Researcher: The target is a lipopolysaccharide-assembly protein from Cytophagales, or possibly one domain of it: MKSKHNKYFFLILFFILNACSVNYSFTGISIGPEVKTISISTFFNDTGQGPPTIAQQFTEQLKEYFQRNSNLSIVDYGGDLQLEGSITGYRASLRGVSAGTGNNNIDQAAQERLTITVTATFINTYDESQNFSNRSFSFYEDYDPNTAPLNANEQQYVDNIIEQIILDIFNTSVANW

The starting design is a 66-residue minibinder: DRIERRLHMIRQYLRFLEGLFDEIRDLAESGASPEEIIEAMEEFARQIRVLFLQISRFIEELRQEA

Computed backbone of the complex, before any changes:
């Protein structure tokens, strides 16, 4: 003998439980199963400084990093993920000094610091909670201007800096750190 | 310079969206299934959302310079 009250209560409870527990809570991974492609726009150098190829180098290495370190396919436009930005800072400045030796008033490690800043915007077209807009990513290289001046070593310092910035962008956008 | 670059990027995205719309029109004219048309419209809507975000960011950048 079926109770109509129990039958309808059971059906309603079943639908509520399935809707709450199964469909909505299982998107805990930073890249969802619908996300298969990324489009990375050409980055620009808005600083007017650095090697003339820095923006092209950054763009190509950023694409290569995503291709090597994810299952995403690179597309020209309209990826499931979209990444754009520009180089917004390029500055050499004095960095702190270390104590001298026997003369004690000599600054022997008057280092300079090259700092590069990239501002990037990231869009996940399936999950906007992962978006960021105009976020700054900075890194630096310290060097001794007397033994390894910027004008003779610029490309190496740029290479080191942008490698770290690319890692930081990747980790912030698609890795679950 | 930066303003002109942003307007160029928006124009290029508008051309991309136009291509997506043409694809939807072609699907409809060829008698594609409702499921195919829905999927294409969902992609179109997602890409329109991206254009909205690009425009909103550009407006914000301009306000910060003023």
């Amino acid at each position: 003998m079926k109770s109509k009250h129990n039958k309808y209560f059971f059906l309603i409870l079943f639908f509520i439980l399935n809707a709450c527990s199964v469909n909505y809570s299982f998107t805990g991974i930073s890249i969802g199963p619908e996300v298969k492609t990324i489009s990375i726009s050409t980055f620009f150098n808005d600083t007017g400084q650095g090697p003339p190829t820095i923006a092209q180098q950054f763009t190509e290495q950023l694409k290569e990093y995503f291709q090597r370190n994810s299952n995403l396919s690179i597309v020209d436009y309209g990826g499931d993920l979209q990444l754009e930005g520009s180089i917004t800072g390029y500055r050499a400045s004095l960095r702190g000094v270390s104590a001298g030796t026997g003369n004690n008033n000599i600054d022997q490690a008057a280092q300079e610091r090259l700092t590069i800043t990239v501002t990037a915007t990231f869009i996940n077209t399936y999950d906007e909670s992962q978006n960021f807009s105009n976020r700054s990513f900075s890194f630096y290289e310290d060097y001794d201007p007397n033994t390894a001046p910027l004008n003779a070593n610029e490309q190496q310092y740029v290479d080191n800096i942008i490698e770290q910035i690319i890692l930081d962008i990747f980790n912030t956008s698609v890795a679950n750190w | 310079d930066r303003i002109e670059r942003r307007l160029h990027m928006i124009r290029q995205y508008l051309r991309f969206l136009e291509g997506l719309f043409d694809e939807i029109r072609d699907l409809a004219e060829s008698g594609a299934s409702p499921e195919e048309i829905i999927e294409a419209m969902e992609e179109f809507a997602r890409q329109i959302r991206v254009l909205f975000l690009q425009i909103s960011r550009f407006i914000e950048e301009l306000r910060q310079e003023a």

Where does it sit?

Modeller: Two binder helices lie against the target's strand residues Q82, E84, T121 and I123. Helix 1 also reaches target loops at F44, D46, Y77 and G78, and helix 2 reaches target T125, Y126 and E128. All structures and outcomes here are computed, so experiments might show something different.

Researcher: Take a binder mutant with F to Y at position 16, L to F at 53 and E to H at 61. It and the starting design are predicted to bind about equally: true or false?

Modeller: False; it is predicted to bind worse. Originally, F16 rests against target Y77 and G78, L53 meets target I123, and E61 grazes target N134. The mutant cannot be placed reliably, so the responsible mutation is unclear.

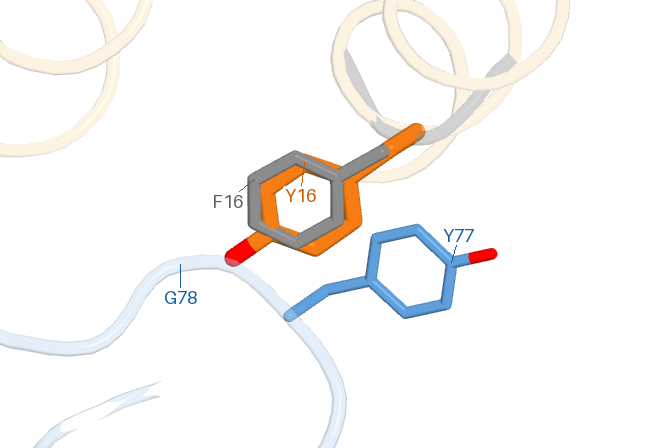
F to Y at position 16, overlaid on the earlier pose near target Y77 and G78, with the old side chain gray, the new one orange and target residues blue. Throughout, dashed lines are the polar contacts of just the one model drawn; some don't hold up in repeat predictions, and the text doesn't count them.

Researcher: Assume R to H at position 5 is introduced. Is binding predicted to drop?

Modeller: Yes, and the pose becomes uncertain. R5, on helix 1, lies against target F44 and forms a salt bridge with target D46. Histidine is shorter and mostly uncharged, so it probably cannot keep that bridge.

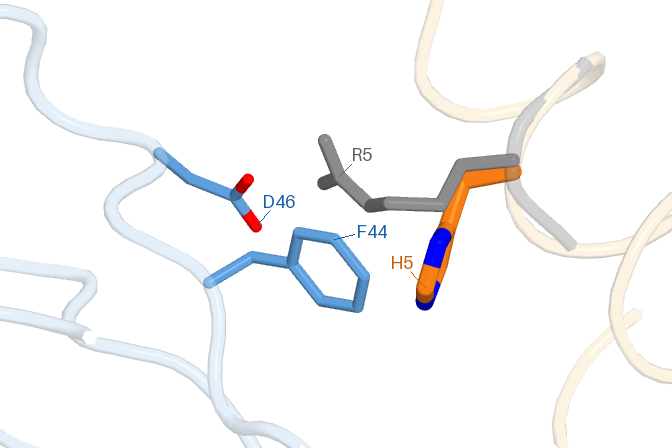
R to H at position 5, overlaid on the earlier pose near target F44 and D46.

Researcher: If Q to F at position 47 and R to M at 57 were the only differences, would binding remain the same?

Modeller: Yes, roughly, in the prediction. On helix 2, F47 trades hydrogen bonds with target Q82 and the G78 backbone for packing against target G78, G79 and T125. M57 still touches target T121 but loses arginine's salt bridge to target E84, while binder R46 gains one to target D80. Gains and losses may cancel, and the starting design stays.

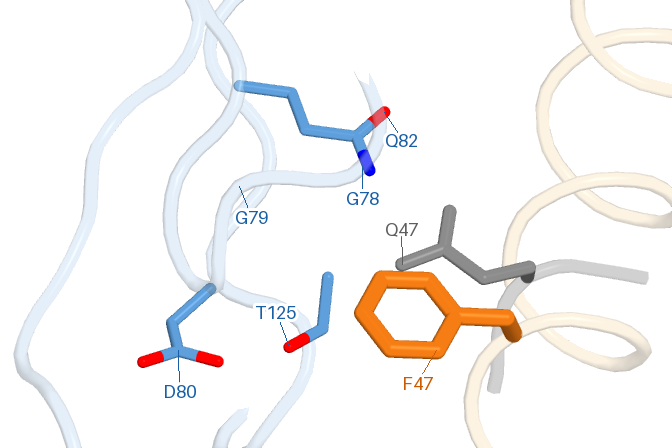
Q to F at position 47, with target G78, G79, D80, Q82 and T125.

Researcher: How do L to N at position 53, R to E at 57 and E to K at 61 affect the binder?

Modeller: Predicted binding falls far below the starting design's, with no dependable pose. Plausibly, polar asparagine is a poor partner for target I123, and the new E57 repels target E84, but neither effect is isolated.

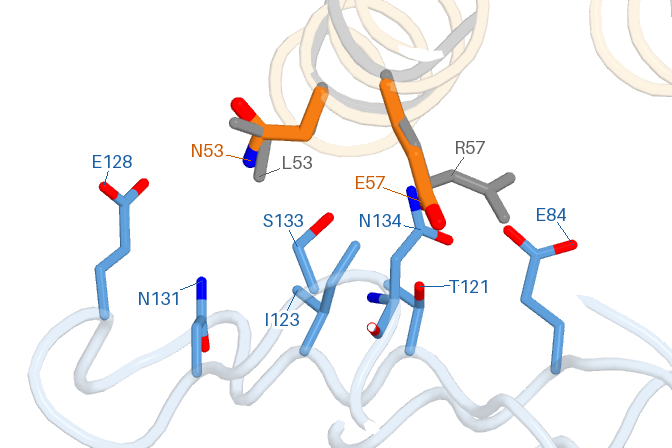
R to E at position 57 and L to N at 53, overlaid on the earlier pose near target E84, T121 and I123.

Researcher: Suppose I claim that Q to E at position 12 leaves predicted binding about equal. True or false?

Modeller: False; the mutant is predicted to bind better and becomes the best design so far. Both side chains only brush target Y77 from helix 1. The mutation adds a negative charge, but the contacts don't explain the gain.

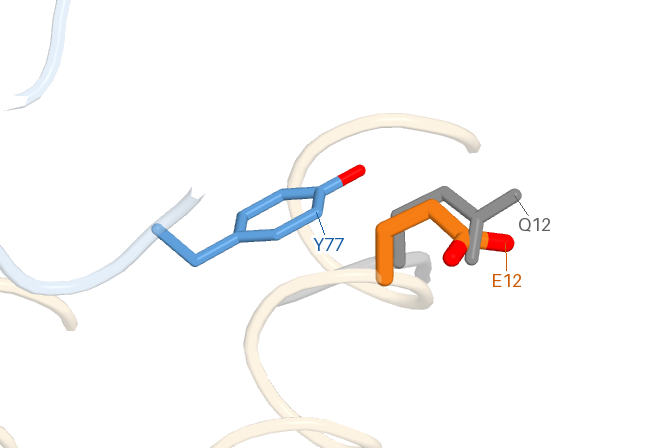
Q to E at position 12, with target Y77.

Researcher: Keeping E12, assume R to H at position 5 is introduced. Is binding predicted to drop?

Modeller: Yes, sharply. R5 still engages target F44 and D46 in the best design so far, whereas the mutant has no trustworthy placement. Losing the charge pair is again a likely cause.

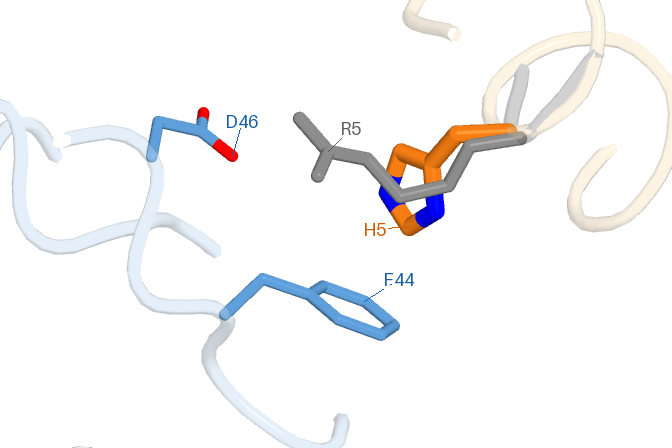
R to H at position 5, overlaid on the preceding pose beside target F44 and D46.

Researcher: With only L to R at position 53 and R to H at 57, would binding remain the same?

Modeller: No, it is predicted to decrease greatly, and the pose is unresolved. Beforehand, L53 just grazes target E128 and N131, while R57 bridges to target E84 and hydrogen-bonds with target T121. A long, charged side chain may fit poorly at 53, though histidine could share the blame.

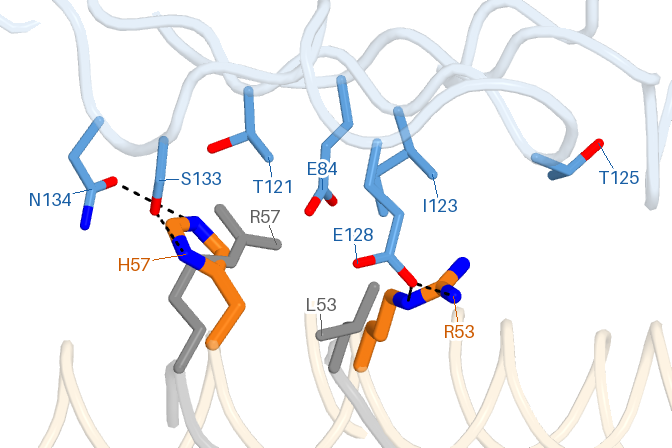
R to H at position 57 and L to R at 53, with target E84, T121, I123 and E128.

Researcher: Evaluate Y to S at position 13 with R to I at 57.

Modeller: This mutant is predicted to outperform the best design so far by a wide margin, and replaces it. Y13 hydrogen-bonds with target Q82; the smaller S13 instead bonds to target Y77, including through its backbone. I57 leaves target E84 and T121 to rest against target S133, and binder M9 now contacts target E84. Smaller side chains may let the helices settle better, but neither mutation can take sole credit. Evidently the salt bridge from 57 is dispensable.

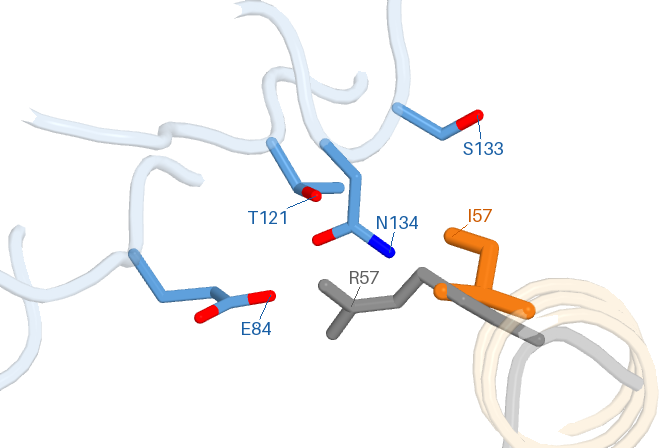
R to I at position 57, with target E84, T121, S133 and N134.

Researcher: Now add H to M at position 8, F to Y at 16 and Q to R at 54. Predicted binding is about equal: true or false?

Modeller: False; it improves, and all three carry forward. Q54 hardly reaches target Y77 and Q82, whereas R54 hydrogen-bonds with both and forms a salt bridge to target E84. Binder R6 loses its own bridge to that glutamate, and binder Q47 loses its bond to target G78. Position 8 stays off the interface, and Y16 keeps phenylalanine's contacts. The long, positive arginine is therefore the likeliest contributor, though it isn't tested alone.

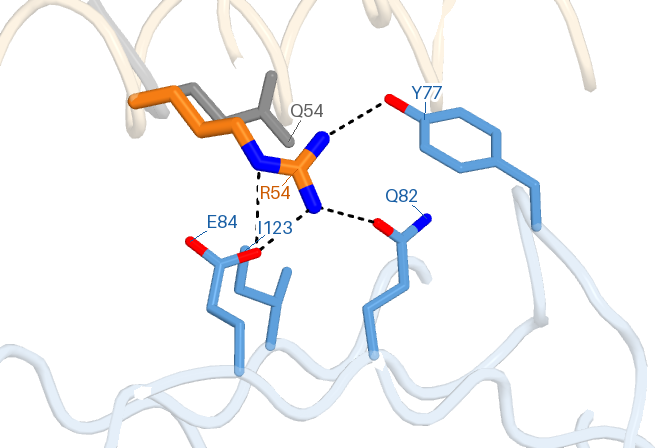
Q to R at position 54, with target Y77, Q82, E84 and I123.

Researcher: Assume R to M at position 2, R to H at 5 and R to K at 49. Is binding predicted to drop?

Modeller: Yes. R2 lies against target D46, which M2 only skims. H5 keeps target F44 but loses the bridge to D46, while K49 preserves the bridge to target E128. Removing two positive charges beside the aspartate may be the cost.

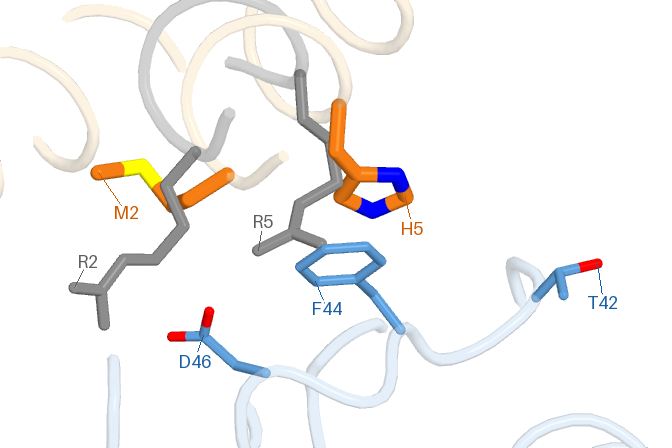
R to H at position 5 and R to M at 2, with target T42, F44 and D46.

Researcher: If R to H at position 5 were the only difference from the best design so far, would binding remain the same?

Modeller: No, it is predicted to decrease. H5 still touches target F44, and the only contact lost is the salt bridge to target D46. That suggests the charge pair matters beyond the packing.

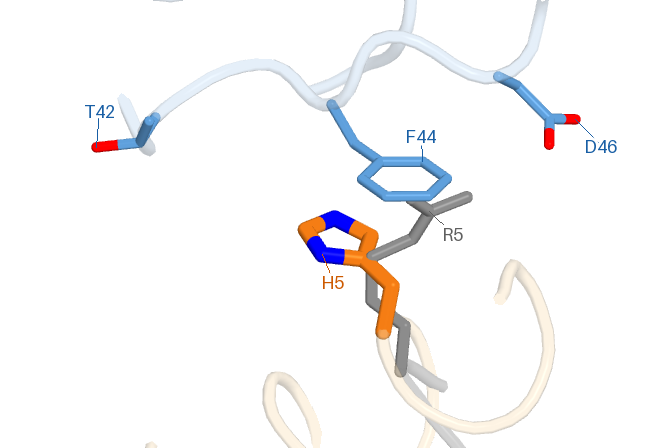
R to H at position 5, with target T42, F44 and D46.

Researcher: How does a mutant fare with R to H at position 5, Q to H at 47 and F to K at 52?

Modeller: It probably underperforms the best design so far. H47 keeps the hydrogen bond to target Q82, and position 52 has no lasting target contact either way. Binder R6 regains target E84 and binder Y16 bonds to the target G78 backbone, but these apparently don't offset H5 losing target D46.

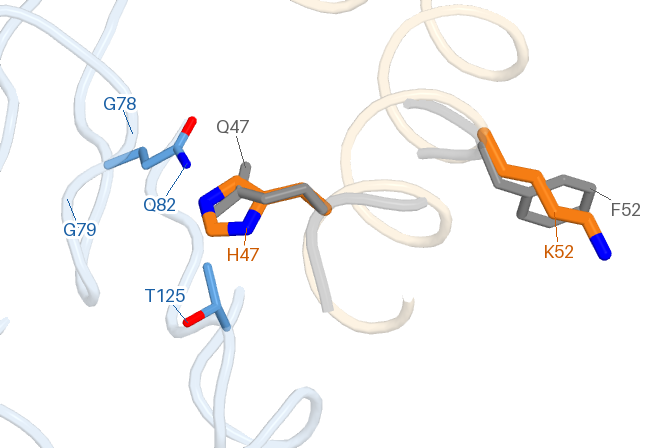
Q to H at position 47 and F to K at 52, with target G78, G79, Q82 and T125.

Researcher: R to H at position 5 with E to D at 61 leaves predicted binding about equal. True or false?

Modeller: False; it is predicted to be far worse. D61 keeps glutamate's hydrogen bond to target N134, but H5 lacks the bridge to target D46, and binder R54 loses its bond to target Y77. The shorter acid may shift helix 2, which could explain a larger drop than with H5 alone.

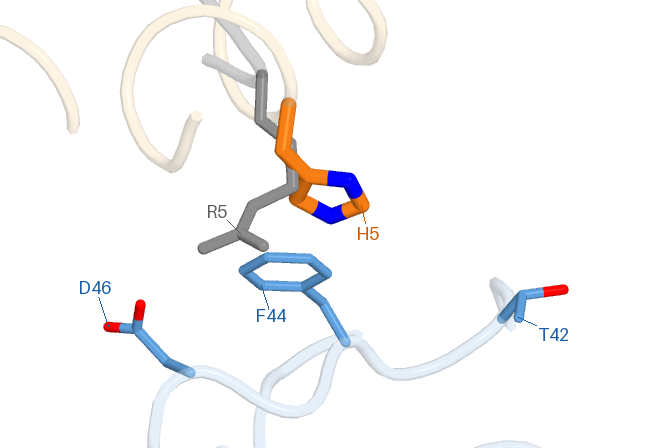
R to H at position 5, shown beside target T42, F44 and D46.

Researcher: Assume only R to M at position 2. Is binding predicted to drop?

Modeller: No, it is predicted to stay about level, so R2 is retained. Methionine gives up the contact with target D46, which seems to matter little while binder R5 supplies the salt bridge.

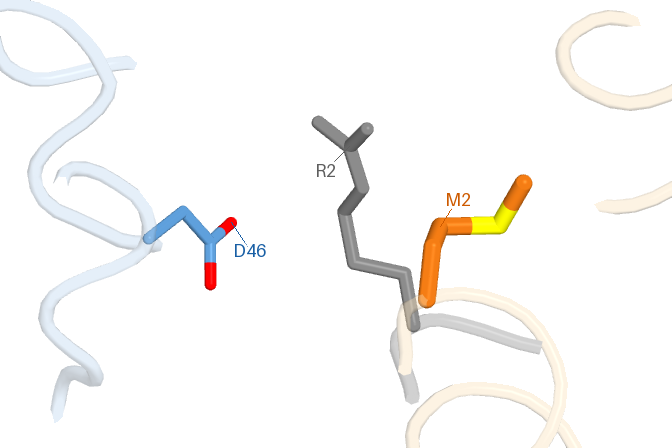
R to M at position 2, with target D46.

Researcher: With R to H at position 5 and I to A at 48, would binding remain the same?

Modeller: Yes, about the same in the prediction, so neither is adopted. H5 again loses target D46. Position 48 makes no regular target contact, but neighbouring binder Q47 recovers its packing and backbone hydrogen bond with target G78. Alanine may allow an adjustment that offsets the missing bridge.

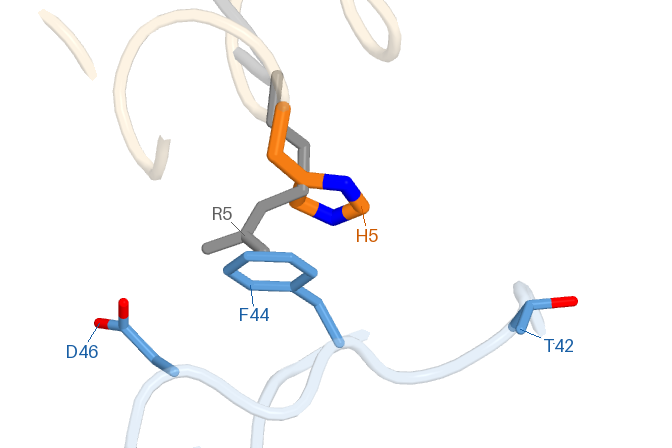
R to H at position 5, near target T42, F44 and D46.

Researcher: Evaluate R to K at position 49 by itself.

Modeller: It probably matches the best design so far, which stays. Arginine's salt bridge to target E128 fades to a glancing contact with lysine, suggesting that this bridge contributes little.

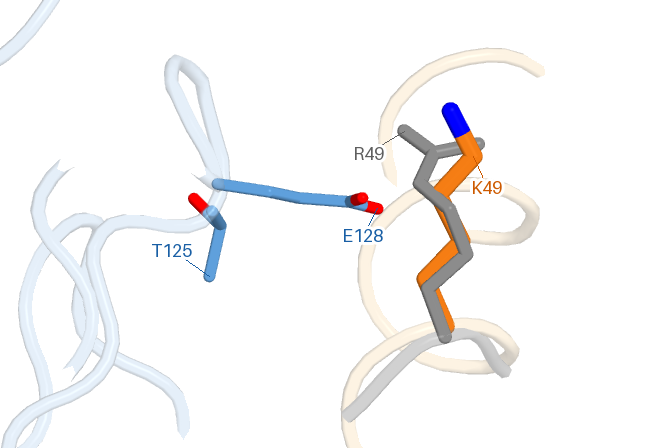
R to K at position 49, with target T125 and E128.

Researcher: Which design is best overall?

Modeller: The one carrying Q to E at position 12, Y to S at 13, R to I at 57, H to M at 8, F to Y at 16 and Q to R at 54. It is predicted to bind far better than the start, with a confidently modelled interface: DRIERRLMMIRESLRYLEGLFDEIRDLAESGASPEEIIEAMEEFARQIRVLFLRISIFIEELRQEA

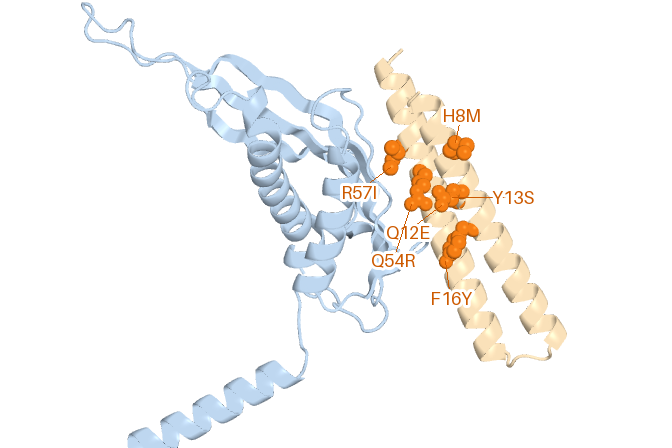
The final complex, with the target pale blue, the binder pale orange and side chains that differ from the start as orange spheres.

Researcher: What does this target want from a binder?

Modeller: The predictions favor arginine at binder position 5, pairing with target D46, and at 54, linking target Y77, Q82 and E84. Around target Y77, they favor glutamate at binder 12, a small polar serine at 13 and an aromatic ring at 16. On helix 2, the best design has hydrophobic V50 and L53 against target I123, and I57 against target S133. Support for the choices at 13, 16, 54 and 57 comes from combined mutations, while 50 is never varied.

Binder positions 2 and 49 look more tolerant. The predictions generally disfavor histidine at 5. With less certainty, since these come only in combinations, they also disfavor replacing L53 or E61 and putting glutamate or histidine at 57.